Researcher: Which surface of the target does the binder cover?

Modeller: The nanobody covers a patch of helices, strands and loops on eukaryotic 50S ribosomal protein L23, where hydrophobic side chains lie among charged ones. All structures and binding outcomes here are computed, and none has been measured.

Researcher: The target sequence is MDKYRIVRHPLTTEHAMKKIEDHNTLVFVCDNRASKPQIKKAVKQLYNVDCIKVNTLIRTDGLKKAYVKLKSEDDALEVANAIGII

The starting nanobody is QVQLQESGGGLVQAGGSLRLSCAASGNTSGIIPMGWYRQAPGKEREFVAGINVLGKTNYADSVKGRFTISRDNAKNTVYLQMNSLKPEDTAVYYCAVIKYDPGEGPRYYDYWGQGTQVTVSS

Here is the predicted structure of the unmutated complex.
Amino acid sequence: MDKYRIVRHPLTTEHAMKKIEDHNTLVFVCDNRASKPQIKKAVKQLYNVDCIKVNTLIRTDGLKKAYVKLKSEDDALEVANAIGII
Amino acid sequence: QVQLQESGGGLVQAGGSLRLSCAASGNTSGIIPMGWYRQAPGKEREFVAGINVLGKTNYADSVKGRFTISRDNAKNTVYLQMNSLKPEDTAVYYCAVIKYDPGEGPRYYDYWGQGTQVTVSS
Repeated sequence: MDKYRIVRHPLTTEHAMKKIEDHNTLVFVCDNRASKPQIKKAVKQLYNVDCIKVNTLIRTDGLKKAYVKLKSEDDALEVANAIGII
Repeated sequence: QVQLQESGGGLVQAGGSLRLSCAASGNTSGIIPMGWYRQAPGKEREFVAGINVLGKTNYADSVKGRFTISRDNAKNTVYLQMNSLKPEDTAVYYCAVIKYDPGEGPRYYDYWGQGTQVTVSS
């Protein structure tokens, strides 16, 4: 596992799936020290998509959950389908 | 594992064209972006062009309007059409992919080809 990767993996919970469908938003587990600009840059590097905004919170396990809303030209549902999380 | 096979490099005169290919094989599920990078002697490796799962393309400013990335999903192959080549484009060109693996420890992996030399003579 790359200990320096800002975005660790997508979340596939029911709530995360609803964010994809309803809000064009992908949800990720991130390093707890990752800033919003770093997460935005990392998502661009991983997926080549543009983000409107990033909201974060700290999980009880100490990792950061990031809600990454994509610009309208980047379809979160199609991304999720292509990588097999839906 | 993913294997990347680059081809299409060579020697060309300034103003000429080349088309690079990068074929991905092995376990290609979960490949997200595919991209081209280049490294000239004594310089850092730099991004050239990328294409994502949606078909969205992205280019370095230095190649916009001259290079075109495209994808053949059936062949798991990306192409880089390089037109109006300049001596400054001389470099080793690398194909790279990022793969998402949801397995036991979900994570991303970076895979790189071995590179193909492009030389543009004046």

Numbering runs sequentially along each chain, without an antibody scheme. Taking this nanobody as the reference, what do P33Y, Y100L and Y108F do?

Modeller: The design is predicted to bind much more weakly. In the reference, P33 in CDR1 rests on target L46. In CDR3, Y100 lies against target P10 and I85, while Y108 contacts R8, H9 and L46 and hydrogen-bonds to Y47. Phenylalanine lacks the hydroxyl, which may matter, but there is no reliable pose to check.

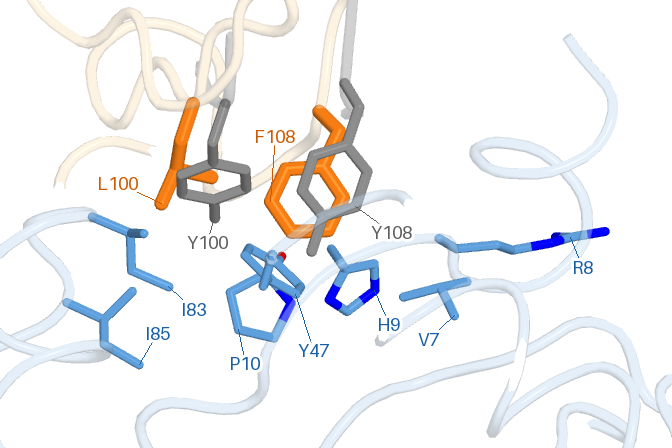
Y108F and Y100L near target H9, P10 and Y47, with old side chains gray, new ones orange and target residues blue. Dashes in these pictures mark polar contacts in a single prediction; some don't hold up in repeat predictions, and the text doesn't count them.

Researcher: What about L54I, K56R and Y100F?

Modeller: Predicted affinity decreases sharply. In CDR2, L54 normally sits against target D74, E78 and V79, and K56 forms salt bridges with D50 and D74. These substitutions keep much of the chemistry, so shape may be important, though the new placement is uncertain.

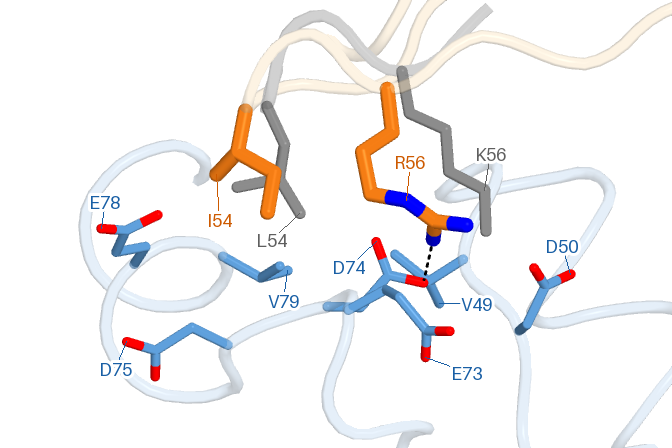
K56R and L54I beside target D50, D74, E78 and V79.

Researcher: And P33L, I98T and E104P?

Modeller: This design is predicted to bind much more tightly and becomes the reference. Where proline reached only target L46, L33 also meets Y47 and N48, plausibly a better hydrophobic fit. In CDR3, T98 gives up most of isoleucine's contact with L46. Position 104 makes no lasting contact either way, although proline could stiffen the loop. No one substitution can take the credit.

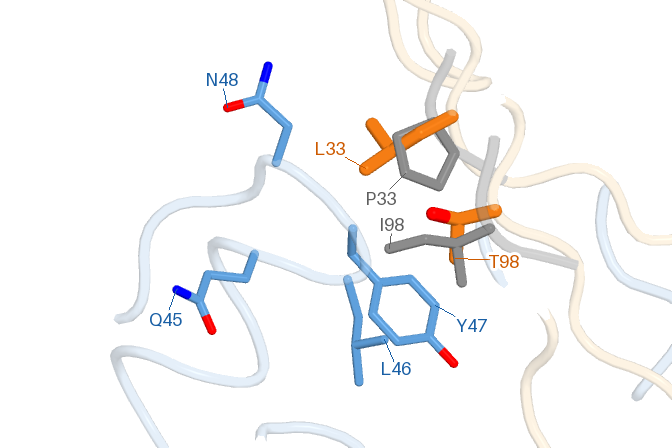
P33L and I98T by target L46, Y47 and N48.

Researcher: How do G30Y and P106Q compare with that?

Modeller: The modelled interaction gets weaker. G30 in CDR1 only grazed target A82 and I83, whereas tyrosine lies against I83 and G84. Q106 keeps proline's contact with target H9, but binder Y108 loses R8 and H9, perhaps outweighing the gain.

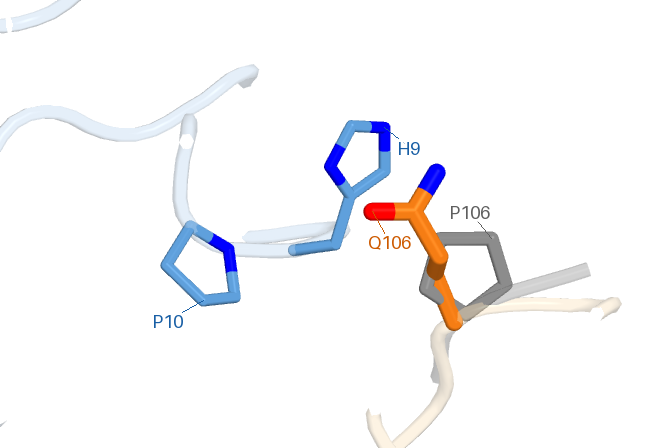
P106Q next to target H9 and P10.

Researcher: What happens with S29F, T98L and P104Y?

Modeller: They are strongly disfavored by the calculation. F29 newly reaches target G84, L98 rests against L46, and position 104 remains out of contact. However, binder D110 loses its salt bridge to target K3, Y108 leaves Y4, and Y100 leaves H9. The added hydrophobic contact may come at the expense of CDR3's fit.

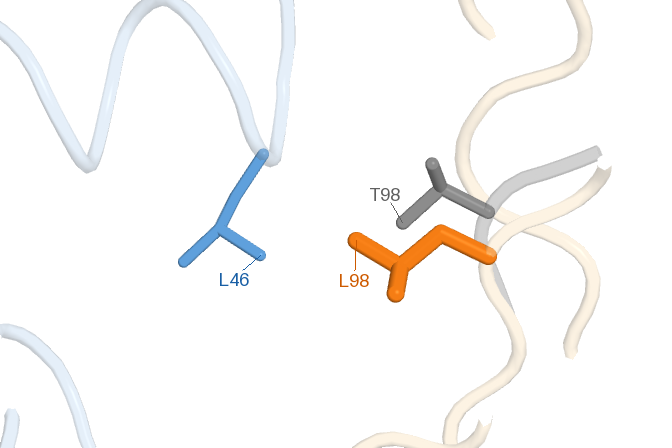
T98L beside target L46.

Researcher: And T28I with L33R?

Modeller: The design is predicted to bind far more weakly. Position 28 has no stable contact before or after. R33 trades leucine's contacts with target L46, Y47 and N48 for contact with Q45, including a hydrogen bond to its backbone. A charged side chain probably covers this largely nonpolar spot poorly. The D110 bridge to target K3 also disappears.

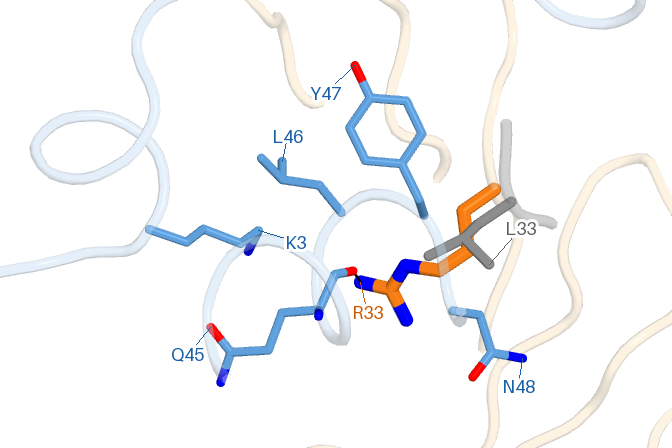
L33R among target Q45, L46, Y47 and N48.

Researcher: What do N52T and L54F do in CDR2?

Modeller: Predicted affinity falls steeply. N52 hydrogen-bonds to the backbone of target Y47 and N48, which the shorter threonine may not reach. Phenylalanine also adds bulk where L54 meets target E78 and V79. Both explanations are tentative, since the complex cannot be modelled reliably.

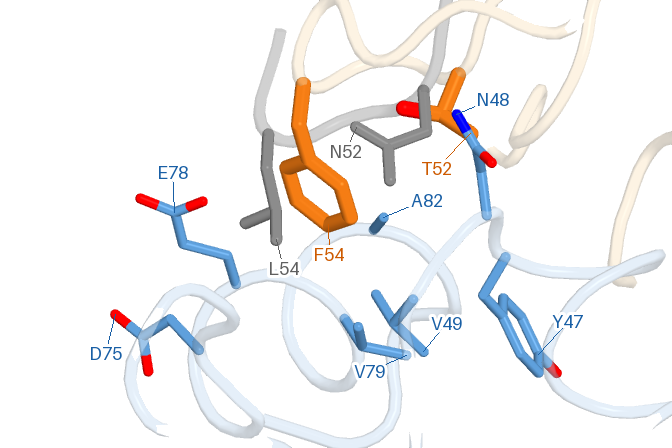
L54F and N52T near target Y47, N48, E78 and V79.

Researcher: How about V53I and P104E?

Modeller: The modelled interaction gets much weaker. V53 in CDR2 contacts target V79 and A82, but the larger isoleucine keeps only A82. Its neighbour L54 loses target D74, and L33 loses Y47, suggesting a disturbed fit. E104 stays out of contact, so any effect it has is probably indirect.

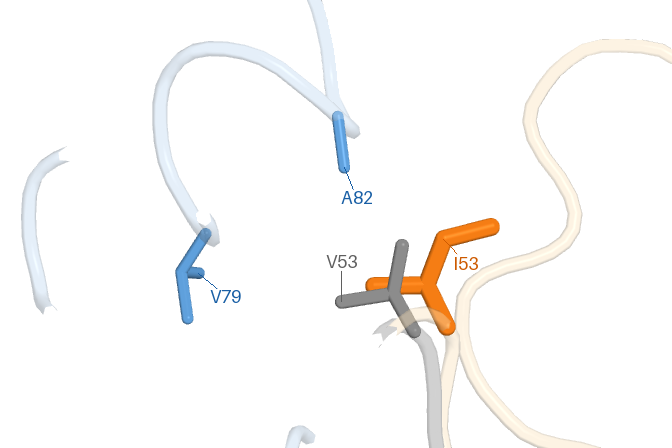
V53I beside target V79 and A82.

Researcher: And G30L with Y108G?

Modeller: The calculation heavily disfavors them and gives no dependable pose. G30 only skims the target, but Y108 now spans target Y4, V7, R8, H9, L46 and Y47. Glycine removes that whole side chain, which is the likelier cause.

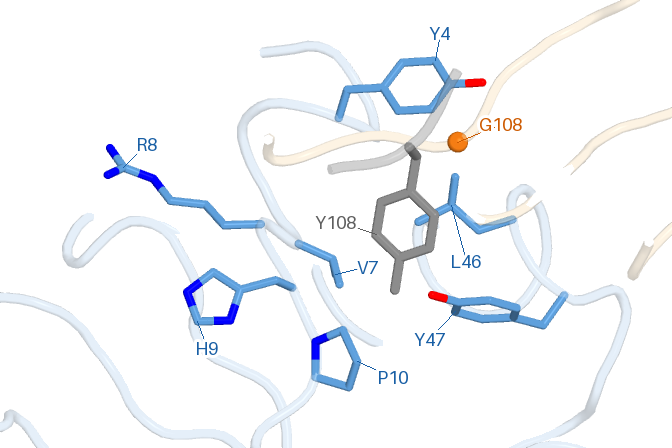
Y108G amid target Y4, V7, R8, H9, L46 and Y47.

Researcher: What about larger rings, with L33F and Y108W?

Modeller: Predicted affinity decreases greatly. L33 and Y108 both lie against target L46 and Y47, where bigger side chains could be crowded, and tryptophan lacks tyrosine's hydroxyl. The new contacts are too uncertain to describe.

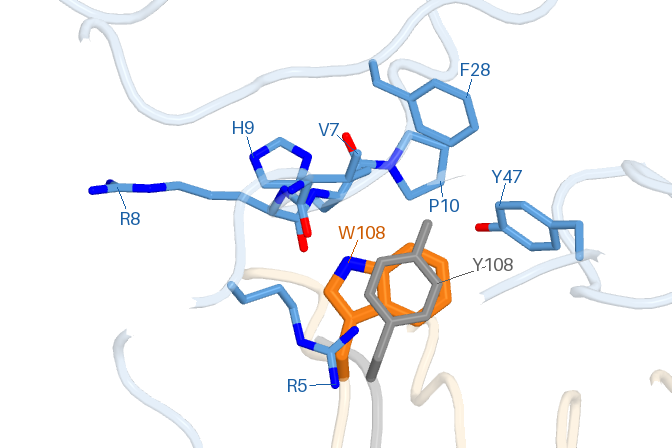
Y108W near target V7, R8, H9 and Y47.

Researcher: How do Y100L, P104E and Y109H fare?

Modeller: This design is predicted to bind much more weakly. L100 keeps target P10 but swaps H9 and I85 for I83. H109 loses tyrosine's light touch on target Y4, and E104 has no stable partner. Binder N52 also loses its hydrogen bond to target N48, so the cost may extend beyond CDR3.

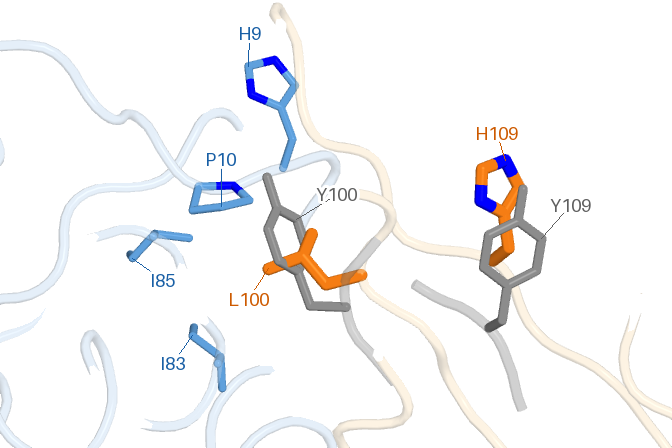
Y100L and Y109H with target H9, P10, I83 and I85.

Researcher: And T98I with D110P?

Modeller: Predicted affinity increases, and this becomes the reference. I98 restores the contact with target L46 that threonine hardly made. P110 gives up aspartate's salt bridge to target K3 and hydrogen bond to Y4, yet still rests on Y4. Binder I32 regains target I83 and Y108 adds P10, while Y100 loses H9. Nonpolar packing and a stiffer loop may together outweigh the lost polar bonds.

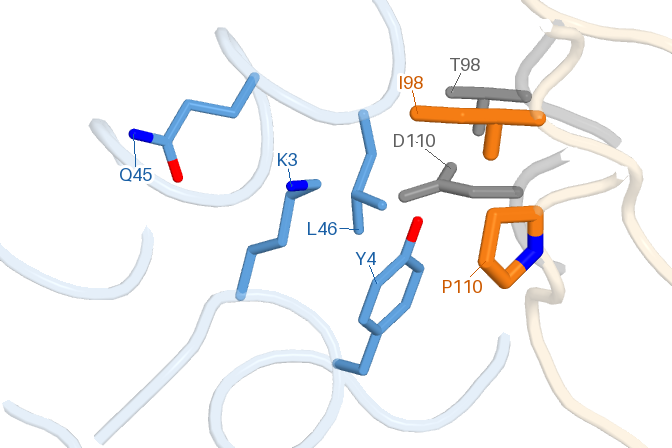
D110P and T98I near target K3, Y4 and L46.

Researcher: What do V53I, I98F and P106R do from there?

Modeller: The modelled interaction weakens greatly, with no trustworthy placement. Larger side chains replace those meeting target V79 and A82, L46, and H9, respectively. Crowding is possible, and R106 could also be repelled by target R8.

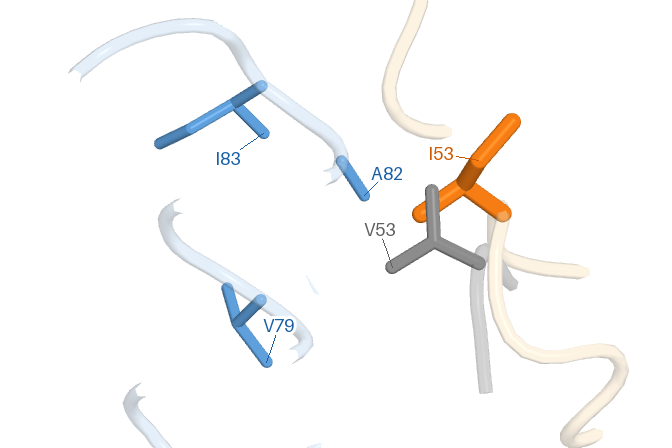
V53I by target V79, A82 and I83.

Researcher: What if L33P and P110D restore those starting residues?

Modeller: The design is predicted to bind far more weakly. P33 keeps target L46 but exchanges Y47 for N48. D110 loses proline's contact with target Y4 without recovering the K3 salt bridge. This supports L33 and P110 as a pair, without separating their contributions.

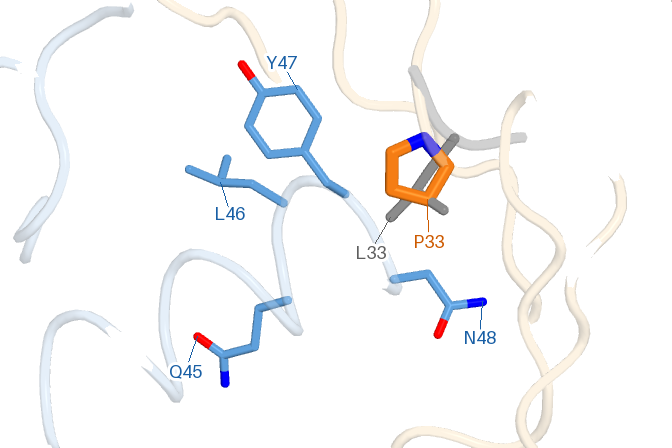
L33P beside target L46, Y47 and N48.

Researcher: And N52K, N58Q and Y100W?

Modeller: They are strongly disfavored by the calculation, and the pose is unresolved. N58 in CDR2 only brushes target N48. More likely costs are lysine failing to reproduce N52's hydrogen bonds to the target backbone, or tryptophan being too large against target P10 and I85.

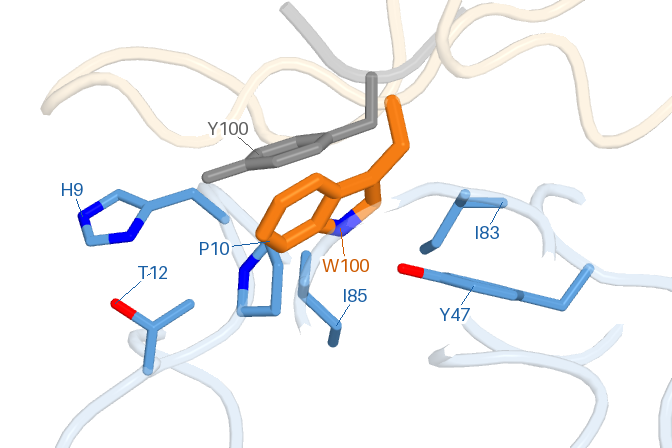
Y100W laid onto the earlier design's pose, near target P10, Y47 and I85.

Researcher: How about I98F, P106A and R107N in CDR3?

Modeller: Predicted affinity drops sharply. Phenylalanine might not fit where I98 meets target L46, and alanine offers H9 less surface than P106 does. R107 only grazed target R8 and H9. Without a dependable pose, the cause remains open.

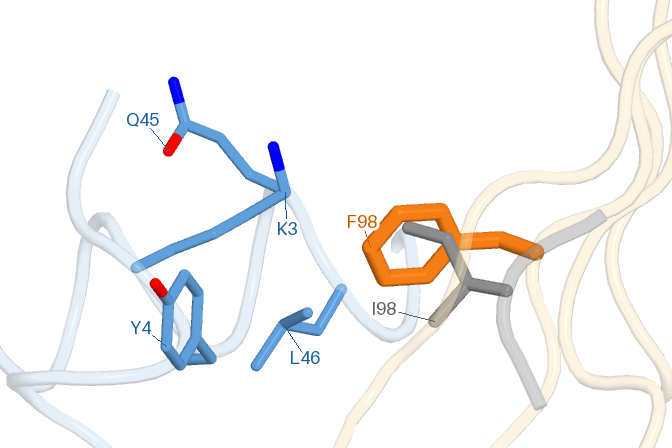
I98F near target Y4, Q45 and L46.

Researcher: What about L54F with R107K?

Modeller: The modelled interaction gets much weaker. F54 retains target E78 and V79 but loses D74, while K107 makes fuller contact with H9 than arginine did. The nanobody shifts, with L33 losing target L46 and Y47, and V53 losing V79. The ring may push CDR2 out of place.

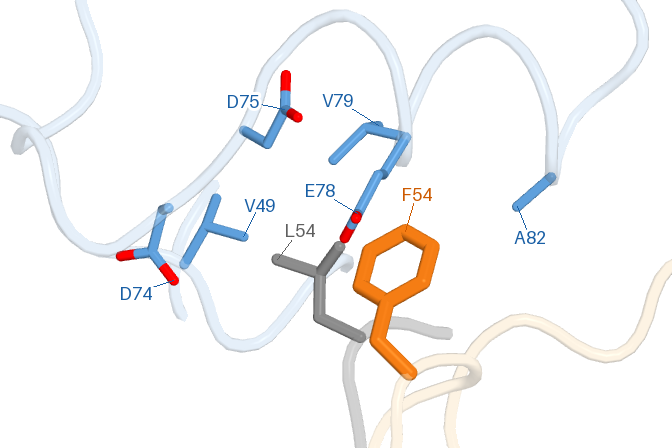
L54F among target D74, E78, V79 and A82.

Researcher: And K56T, N58V and Y108M?

Modeller: This design is predicted to bind far more weakly, and its placement is unclear. T56 cannot form lysine's salt bridges with target D50 and D74. M108 lacks the ring and hydroxyl that meet target Y47. Either loss probably matters more than N58's faint contact with N48.

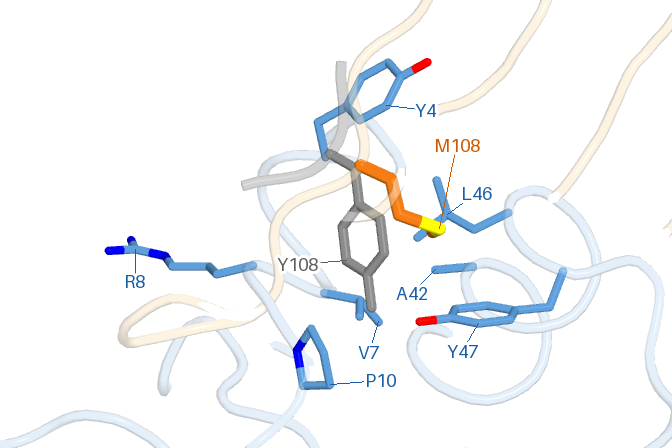
Y108M laid onto the earlier design's pose, near target Y4, R8, L46 and Y47.

Researcher: What do L54N, Y100L and P106R do?

Modeller: Predicted affinity decreases by a wide margin. N54 puts a polar amide where leucine met target V79, L100 removes the ring from P10 and I85, and R106 adds charge beside H9. Any could contribute, as no reliable pose emerges.

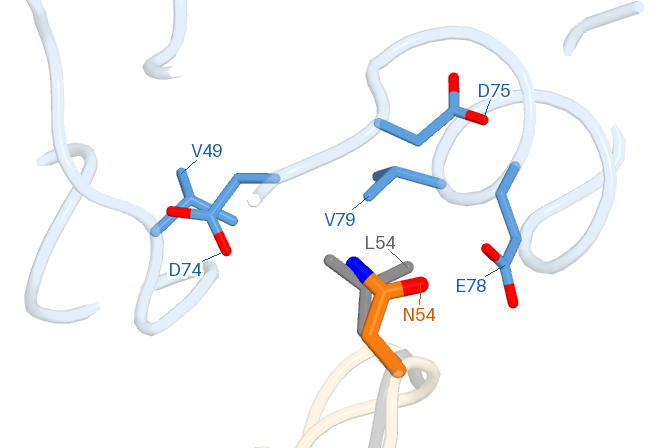
L54N laid onto the earlier design's pose, near target D74, E78 and V79.

Researcher: Which design is best overall?

Modeller: The reference carrying P33L, E104P and D110P, with position 98 back to isoleucine. It is predicted to bind much more tightly than the start, with a confidently modelled interface.

Its sequence is QVQLQESGGGLVQAGGSLRLSCAASGNTSGIILMGWYRQAPGKEREFVAGINVLGKTNYADSVKGRFTISRDNAKNTVYLQMNSLKPEDTAVYYCAVIKYDPGPGPRYYPYWGQGTQVTVSS

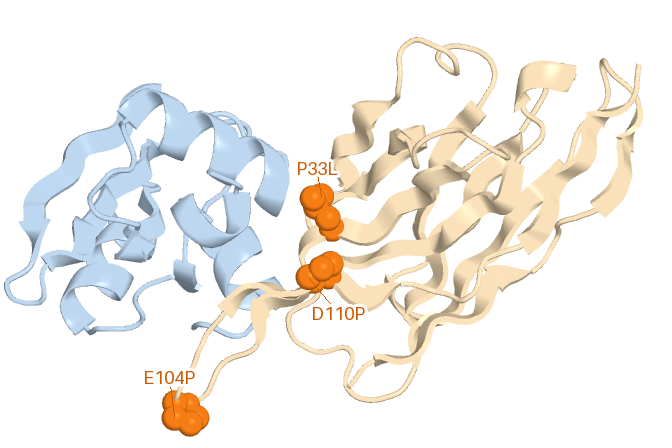
The whole final complex, with the target pale blue, the binder pale orange and side chains that differ from the start as orange spheres.

Researcher: So what does this target want from a binder?

Modeller: The predictions favor medium-sized aliphatic side chains around target L46 and Y47, supplied by I32, L33 and I98, and around V79 and A82, supplied by V53 and L54. They favor tyrosines at 108, spanning the stretch from target Y4 to P10 and hydrogen-bonding to Y47, and at 100, against P10 and I85. Among polar residues, they favor N52 for the target backbone and K56 for acidic D50 and D74.

The preferred CDR3 has prolines at 106 against target H9, at 110 against Y4, and at 104, where contacts explain nothing. The calculations argue against aromatic bulk at 33, 54 or 98, arginine at 33 or 106, and replacing either of those tyrosines. Because the substitutions always come in groups, each single-position preference remains an inference.